# Designing a nanobody against a STAS/SEC14 domain-containing protein

The target is a STAS/SEC14 domain-containing protein from Marinicauda algicola.

Target sequence: MDHCAPPGAEIDYDGGLRALVVTVRGDRTVEMARSLMAAMQERMRAHGTNRLLFDGREAAYQLDLQESIDAFLDISRAAEGWQIALLFALDQRETGVIMQTTGTTRWNLVRLFHDVQAARDWLAGTSD

Starting nanobody: EVQLVESGGGLVQAGGSLRLSCVASGIDLEDSILAWYRQPPGNERDWVATIIAEFTYYADSVKGRFTVSRDNAKNTLYLQMNSLEPEDTATYYCWDYFDKIWGQGTLVTVSS

The site is helical and mixes the target's hydrophobic Leu65, Ile69, Leu73, Val97 and Ile98 with polar Gln66, Thr101, Thr102 and Thr105 and charged Asp70, Arg93, Glu94 and Arg106. Numbering is sequential along each chain, without an antibody numbering scheme.

All structures and effects here are computed, and none has been confirmed by experiment. Every mutation is in the nanobody, and each design is compared with the template, the best design up to that point.

## 1. Ile52 to Lys, Tyr57 to Ser

In CDR2, Ile52 packs against target Ile69 and Thr101, while Tyr57 lies against target Leu65 and Glu94, hydrogen bonding to the latter. Would these mutations likely compromise the binder's hold?

Prediction: Yes, severely. No reliable pose emerges. Lysine probably brings a charge into nonpolar packing, while serine is too short to replace the ring.

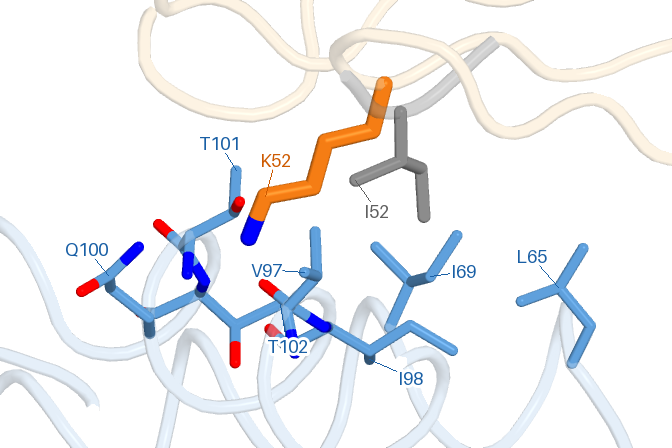
Ile52 to Lys overlaid on the template's pose near target Ile69, Ile98 and Thr101, with the old side chain gray, the new one orange and target residues blue. These views use one predicted model apiece and draw its polar contacts as dashes; the discussion ignores those that don't recur across predictions.

## 2. Phe55 to His, Tyr97 to Arg

Phe55 rests on target Glu94 and Val97. In CDR3, Tyr97 hydrogen bonds to target Gln66 and touches Ile69 and Asp70. Does this pair help, hurt or make no difference?

Prediction: It hurts greatly, leaving the binder's placement uncertain. Arginine could in principle pair with target Asp70, but both mutations give up hydrophobic surface, which may matter more.

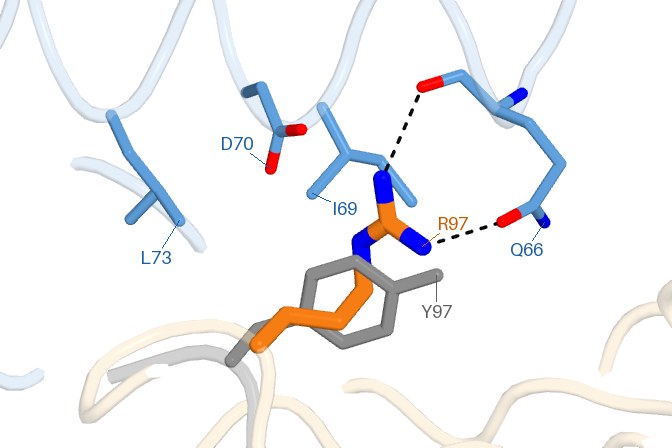
Tyr97 to Arg beside target Gln66, Ile69 and Asp70.

## 3. Ile33 to Lys, Thr50 to Ser, Glu54 to Tyr, Phe55 to Trp

CDR1's Ile33 packs against target Ile69 and Thr101, and Thr50 grazes target Leu65, Gln66 and Ile69. Glu54 forms a salt bridge with target Arg93, and Phe55 covers target Glu94 and Val97. True or false: this design would outperform the template.

Prediction: False, it would fall far short, with no dependable docking. Burying lysine and removing the salt bridge are both plausible causes.

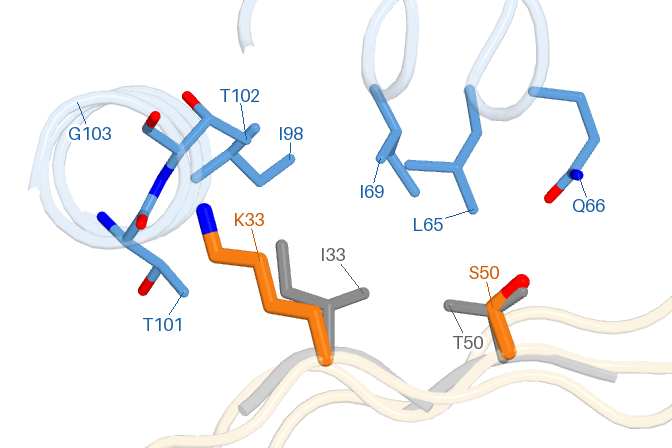
Ile33 to Lys and Thr50 to Ser on the template's pose, near target Leu65, Ile69 and Thr101.

## 4. Thr50 to Pro, Ile52 to Phe, Tyr97 to Arg, Phe98 to Tyr

Thr50 only brushes the target. Ile52 and Tyr97 both contact target Ile69, and Phe98 leans on target Leu73. Good or bad for binding?

Prediction: Very bad. The complex has no convincing arrangement. Proline may distort the strand leading into CDR2, and arginine again displaces the Tyr97 ring, though the effects cannot be separated.

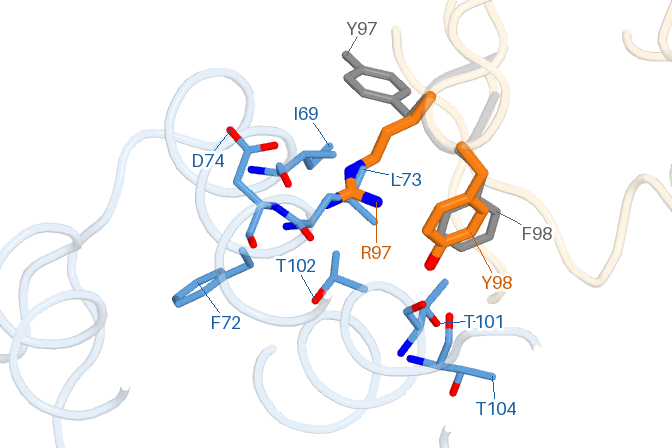
Tyr97 to Arg and Phe98 to Tyr on the template's pose, near target Ile69, Phe72 and Leu73.

## 5. Ile33 to His, Glu54 to Gln

Ile33 sits against target Ile69 and Thr101, and Glu54 pairs with target Arg93. Would these mutations loosen the binder's grip?

Prediction: Yes, considerably, and its position becomes unclear. Glutamine keeps glutamate's shape without its charge, and histidine is probably too polar to stand in for isoleucine.

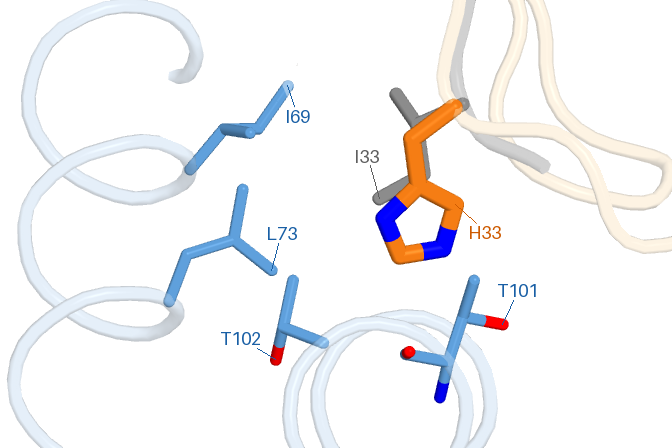
Ile33 to His on the template's pose, near target Ile69, Thr101 and Thr102.

## 6. Phe55 to Leu, Tyr57 to His

Both old rings touch target Glu94, with Phe55 also reaching target Val97 and Tyr57 reaching target Leu65. Is this change helpful, harmful or neutral?

Prediction: Roughly neutral, so the template stays. Leu55 and His57 keep the same partners, including the hydrogen bond to Glu94, although Ile52 loses contact with target Ile69. Leucine apparently supplies enough hydrophobic surface, and histidine, like tyrosine, offers a ring with a hydrogen bond donor.

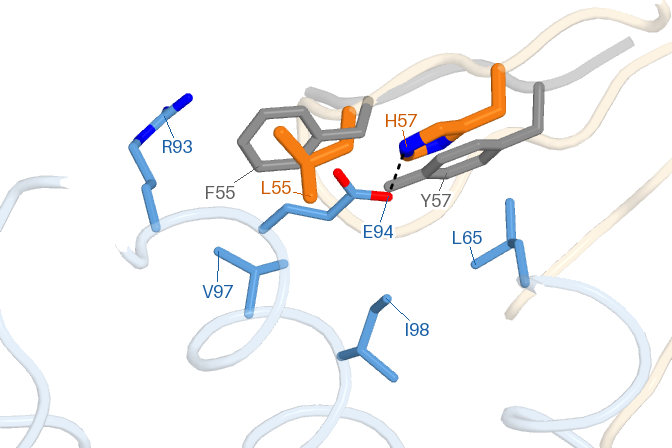
Tyr57 to His and Phe55 to Leu beside target Leu65, Glu94 and Val97.

## 7. Thr50 to Gly, Glu54 to Gln, Phe55 to Tyr, Tyr97 to Asp

Thr50 makes only glancing contact, Glu54 bridges to target Arg93, Phe55 lies on target Val97, and Tyr97 meets target Gln66, Ile69 and Asp70. True or false: this design would beat the template.

Prediction: False, by a wide margin. No trustworthy pose is found. Asp97 may be repelled by target Asp70, and Gln54 cannot form a salt bridge.

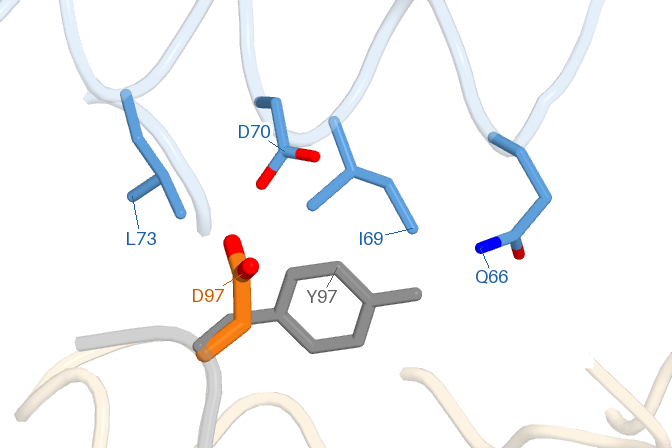
Tyr97 to Asp on the template's pose, near target Gln66, Ile69 and Asp70.

## 8. Ile33 to Thr, Ala53 to Ser, Tyr57 to Gln, Phe98 to Leu

Ile33, Tyr57 and Phe98 contact target Ile69, Leu65 and Leu73, respectively, while Ala53 skims target Val97. Is this set good or bad for binding?

Prediction: Decidedly bad, with the docking left unresolved. Three of the mutations add polarity or remove a ring beside hydrophobic target residues in CDR1 and CDR2, which may weaken packing broadly.

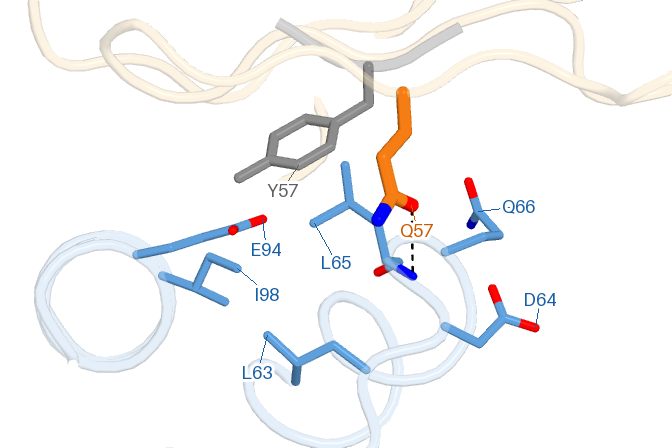
Tyr57 to Gln beside target Leu65, Glu94 and Ile98.

## 9. Glu54 to Lys, Phe55 to Trp, Tyr57 to Glu, Tyr97 to Asp

Glu54 pairs with target Arg93, Phe55 and Tyr57 touch target Glu94, and Tyr97 touches target Asp70. Are these mutations likely to compromise the hold?

Prediction: Yes, badly. No credible complex is modelled. Repulsion is a likely reason, since Lys54, Glu57 and Asp97 would each face a target residue of like charge.

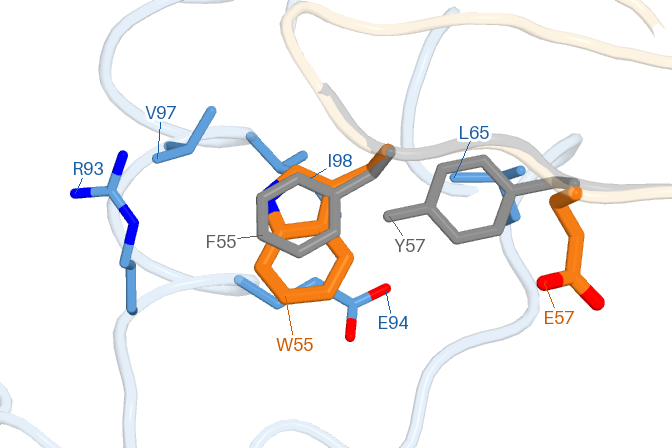
Phe55 to Trp and Tyr57 to Glu on the template's pose, near target Leu65, Glu94 and Val97.

## 10. Ile33 to His, Phe55 to Lys

Ile33 covers target Ile69 and Thr101, and Phe55 covers target Glu94 and Val97. How does this pair rate: helps, hurts or neutral?

Prediction: It hurts sharply, and the binder has no clear placement. Any attraction between lysine and target Glu94 seems insufficient to offset making two hydrophobic positions polar.

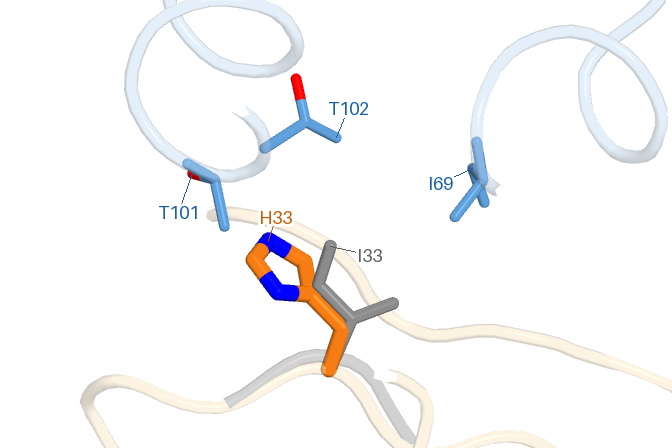
Ile33 to His on the template's pose, beside target Ile69, Thr101 and Thr102.

## 11. Ile52 to Pro, Glu54 to Asp

Ile52 contacts target Ile69 and Thr101, while Glu54 reaches target Arg93. True or false: this design would bind better than the template.

Prediction: False, it would do far worse, with its pose in doubt. Aspartate preserves the charge, so suspicion falls on proline, which lacks a backbone hydrogen bond donor and could reshape CDR2.

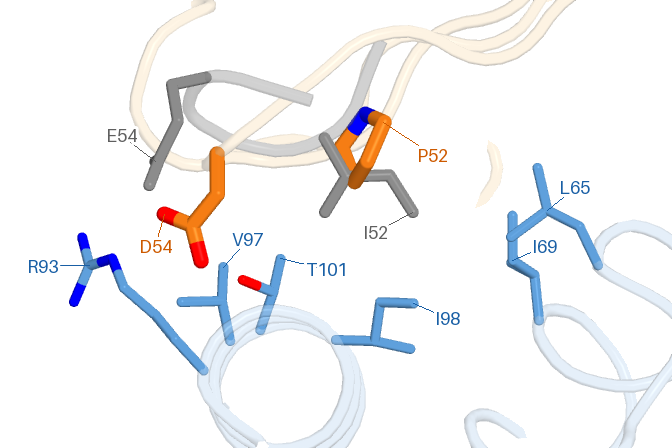
Ile52 to Pro and Glu54 to Asp on the template's pose, near target Ile69, Arg93 and Thr101.

## 12. Phe55 to Leu, Phe98 to Val

Phe55 packs against target Glu94 and Val97, and Phe98 against target Leu73. Good or bad for binding?

Prediction: Good, and this design becomes the template. Leu55 keeps both contacts, while Val98 only grazes target Leu73 and Arg77. Smaller hydrophobic side chains may let the loops settle more comfortably, but the contacts do not explain the gain.

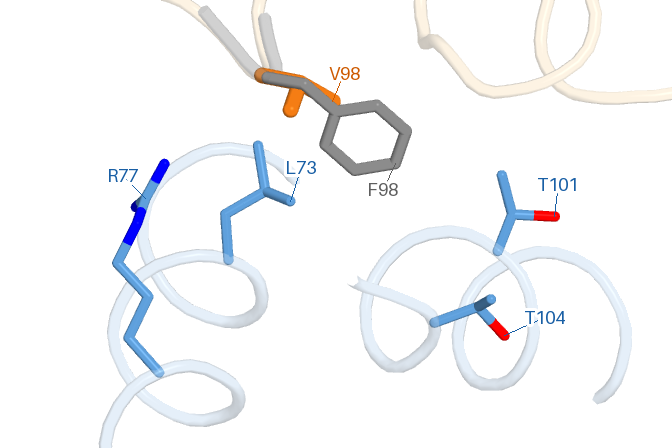
Phe98 to Val beside target Leu73 and Arg77.

## 13. Leu29 to Val, Tyr57 to Phe

Leu29 has no lasting target contact. Tyr57 lies against target Leu65 and Glu94, hydrogen bonding to the latter. Would these mutations weaken the hold?

Prediction: Unlikely; it would probably tighten, and both are carried forward. Val29 makes no steady contact, and Phe57 keeps the packing without the hydrogen bond, suggesting that the ring matters more. Val98 now packs against target Leu73 and Tyr97 against target Gln66, while Trp47 loses its hydrogen bond to Gln66 and Tyr97 its contact with target Asp70.

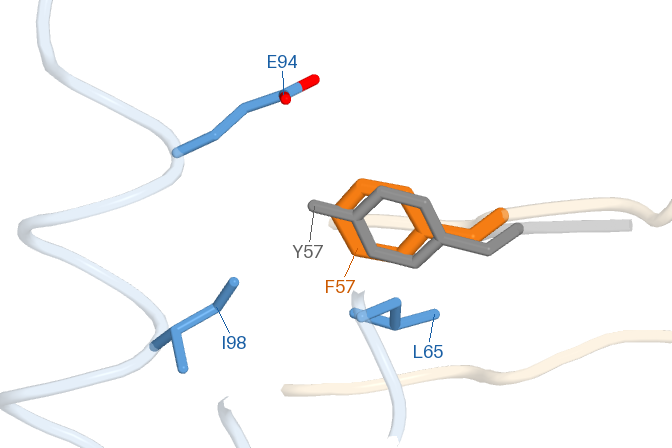
Tyr57 to Phe beside target Leu65, Glu94 and Ile98.

## 14. Asp28 to Thr, Asp31 to Asn, Ser32 to Ala, Phe57 to Tyr

The three CDR1 residues have no regular target partners, while Phe57 touches target Leu65 and Glu94. Does this set help, hurt or make no difference?

Prediction: It makes little difference, and the template is kept. The new CDR1 residues also lack steady contacts. Tyr57 regains its hydrogen bond to Glu94, but Tyr37 loses one to target Gln66, perhaps an even trade.

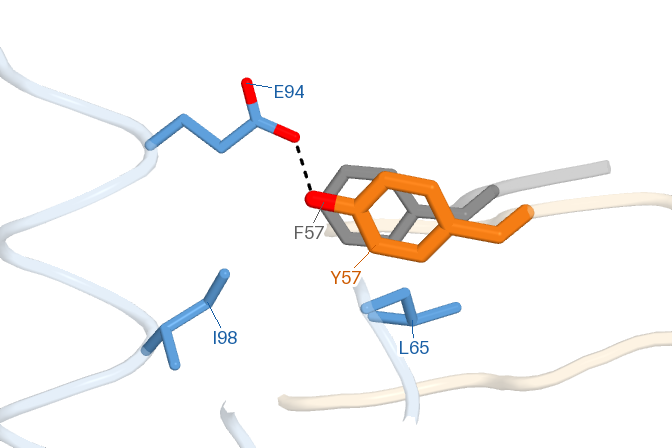
Phe57 to Tyr beside target Leu65, Glu94 and Ile98.

## 15. Asp31 to Ser, Leu55 to Gly

Asp31 makes no consistent target contact, and Leu55 rests on target Glu94 and Val97. True or false: this design would outdo the template.

Prediction: False, it would trail far behind. Neither new residue steadily touches the target, and Glu54 slips off target Val97. A new salt bridge between Asp99 and target Arg106 does not compensate. Losing leucine's packing, perhaps along with loop rigidity, is the likeliest cause.

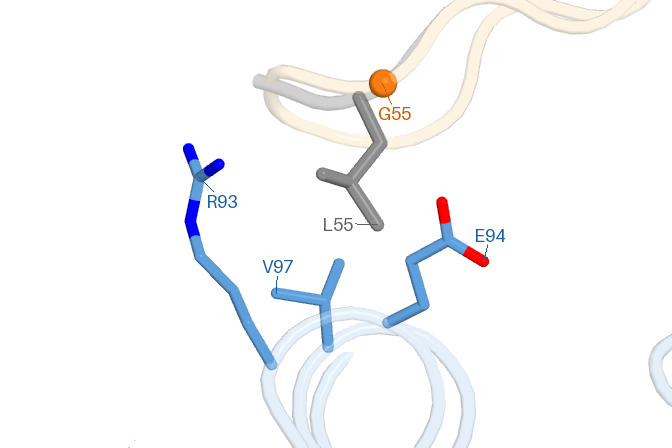
Leu55 to Gly beside target Arg93, Glu94 and Val97.

## 16. Ser32 to Ala, Glu54 to Asp, Phe57 to Tyr, Asp99 to Asn

Ser32 and Asp99 lack steady target contacts. Glu54 packs against target Arg93 and Val97 and forms the Arg93 salt bridge, while Phe57 touches target Leu65 and Glu94. Is this good or bad for binding?

Prediction: Good, and all four mutations enter the template. Asp54 keeps the salt bridge without the packing, Tyr57 hydrogen bonds to Glu94, and Ala32 and Asn99 have no regular partners. Ala32 and Tyr57 also appeared in the neutral design 14, so the shorter acid or the charge removed at 99 may contribute, though neither is tested alone.

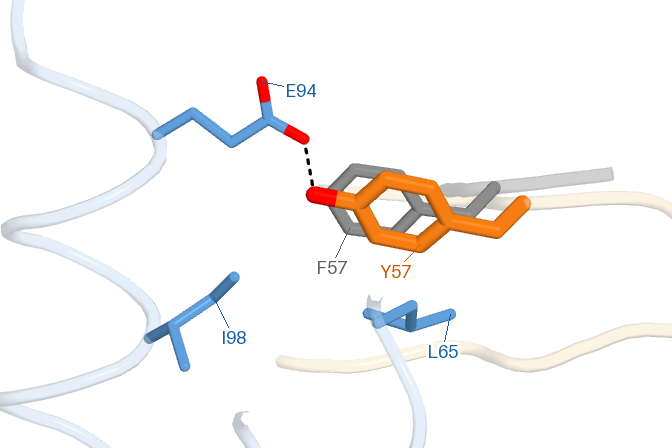
Phe57 to Tyr with target Leu65, Glu94 and Ile98.

## 17. Ile33 to Phe, Thr50 to Tyr, Tyr57 to Phe, Tyr97 to Ala

Ile33 contacts target Ile69, Thr101 and Thr102, and Thr50 contacts target Leu65. Tyr57 packs against target Leu65 and Glu94 and Tyr97 against target Gln66 and Ile69, with hydrogen bonds to Glu94 and Gln66, respectively. Would the hold likely suffer?

Prediction: Yes, greatly. Phe33 keeps its partners, Phe57 loses its hydrogen bond, and Ala97 touches only Ile69. Tyr50 adds contact with Ile69, and both it and Trp95 hydrogen bond to Gln66. Ile52 shifts from target Ile98 to Leu65 and Ile69, and Trp47 leaves Leu65. Since Phe57 was tolerated earlier, crowding at 33 and 50 or the missing ring at 97 seems more likely responsible.

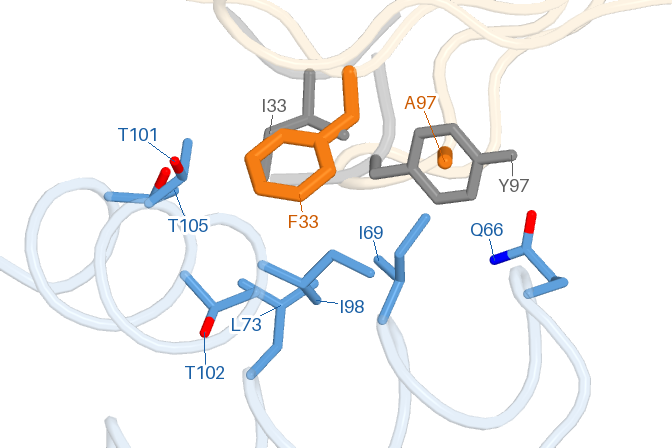
Ile33 to Phe and Tyr97 to Ala beside target Gln66, Ile69 and Thr101.

## 18. Ile52 to Lys, Asp54 to Tyr, Tyr57 to Met, Lys100 to Ser

Ile52 packs against target Ile98 and Thr101, and Tyr57 against target Leu65 and Glu94. Asp54 and Lys100 form salt bridges with target Arg93 and Asp70, respectively. Helpful, harmful or neutral?

Prediction: Very harmful, with no reliable docking. Removing both salt bridges and a ring while placing lysine against hydrophobic surface probably costs too much.

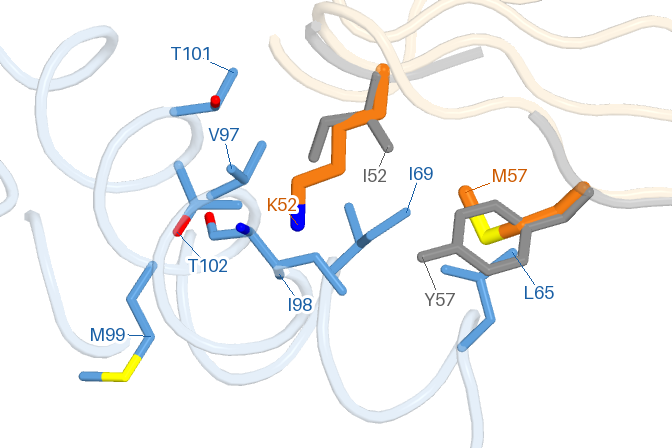
Ile52 to Lys and Tyr57 to Met on the template's pose, near target Leu65, Ile98 and Thr101.

## What does this target want from a binder?

Design 16 is the best overall, with a confidently modelled interface and far better predicted binding than the start. It carries Leu29 to Val, Ser32 to Ala, Glu54 to Asp, Phe55 to Leu, Phe98 to Val and Asp99 to Asn.

Final nanobody: EVQLVESGGGLVQAGGSLRLSCVASGIDVEDAILAWYRQPPGNERDWVATIIADLTYYADSVKGRFTVSRDNAKNTLYLQMNSLEPEDTATYYCWDYVNKIWGQGTLVTVSS

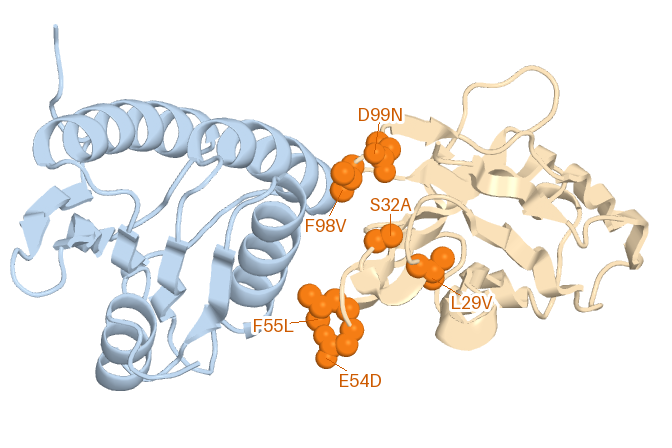
The final complex, with the target pale blue, the binder pale orange and side chains that differ from the start as orange spheres.

The predictions favor aliphatic side chains on the target's helices: Ile33 on Ile69, Thr101 and Thr102, Ile52 on Ile98 and Thr101, Leu55 on Glu94 and Val97, and Val98 on Leu73 and Thr105. They also favor rings at two binder positions. Tyr97 packs against target Gln66 and Ile69 and hydrogen bonds to Gln66, while position 57 accepts tyrosine, phenylalanine or histidine against target Leu65 and Glu94.

Around this core, the preferred design pairs an acid at 54 with target Arg93 and Lys100 with target Asp70. The framework's Trp47 and the small Thr50 add packing against target Leu65.

Because the mutations came in groups, individual penalties remain inferences. Still, the predictions argue against polar or charged residues at binder positions 33 and 52, proline at 50 or 52, glycine at 55, losing the acid at 54 or the rings at 57 and 97, and placing like charges opposite target Asp70, Arg93 or Glu94.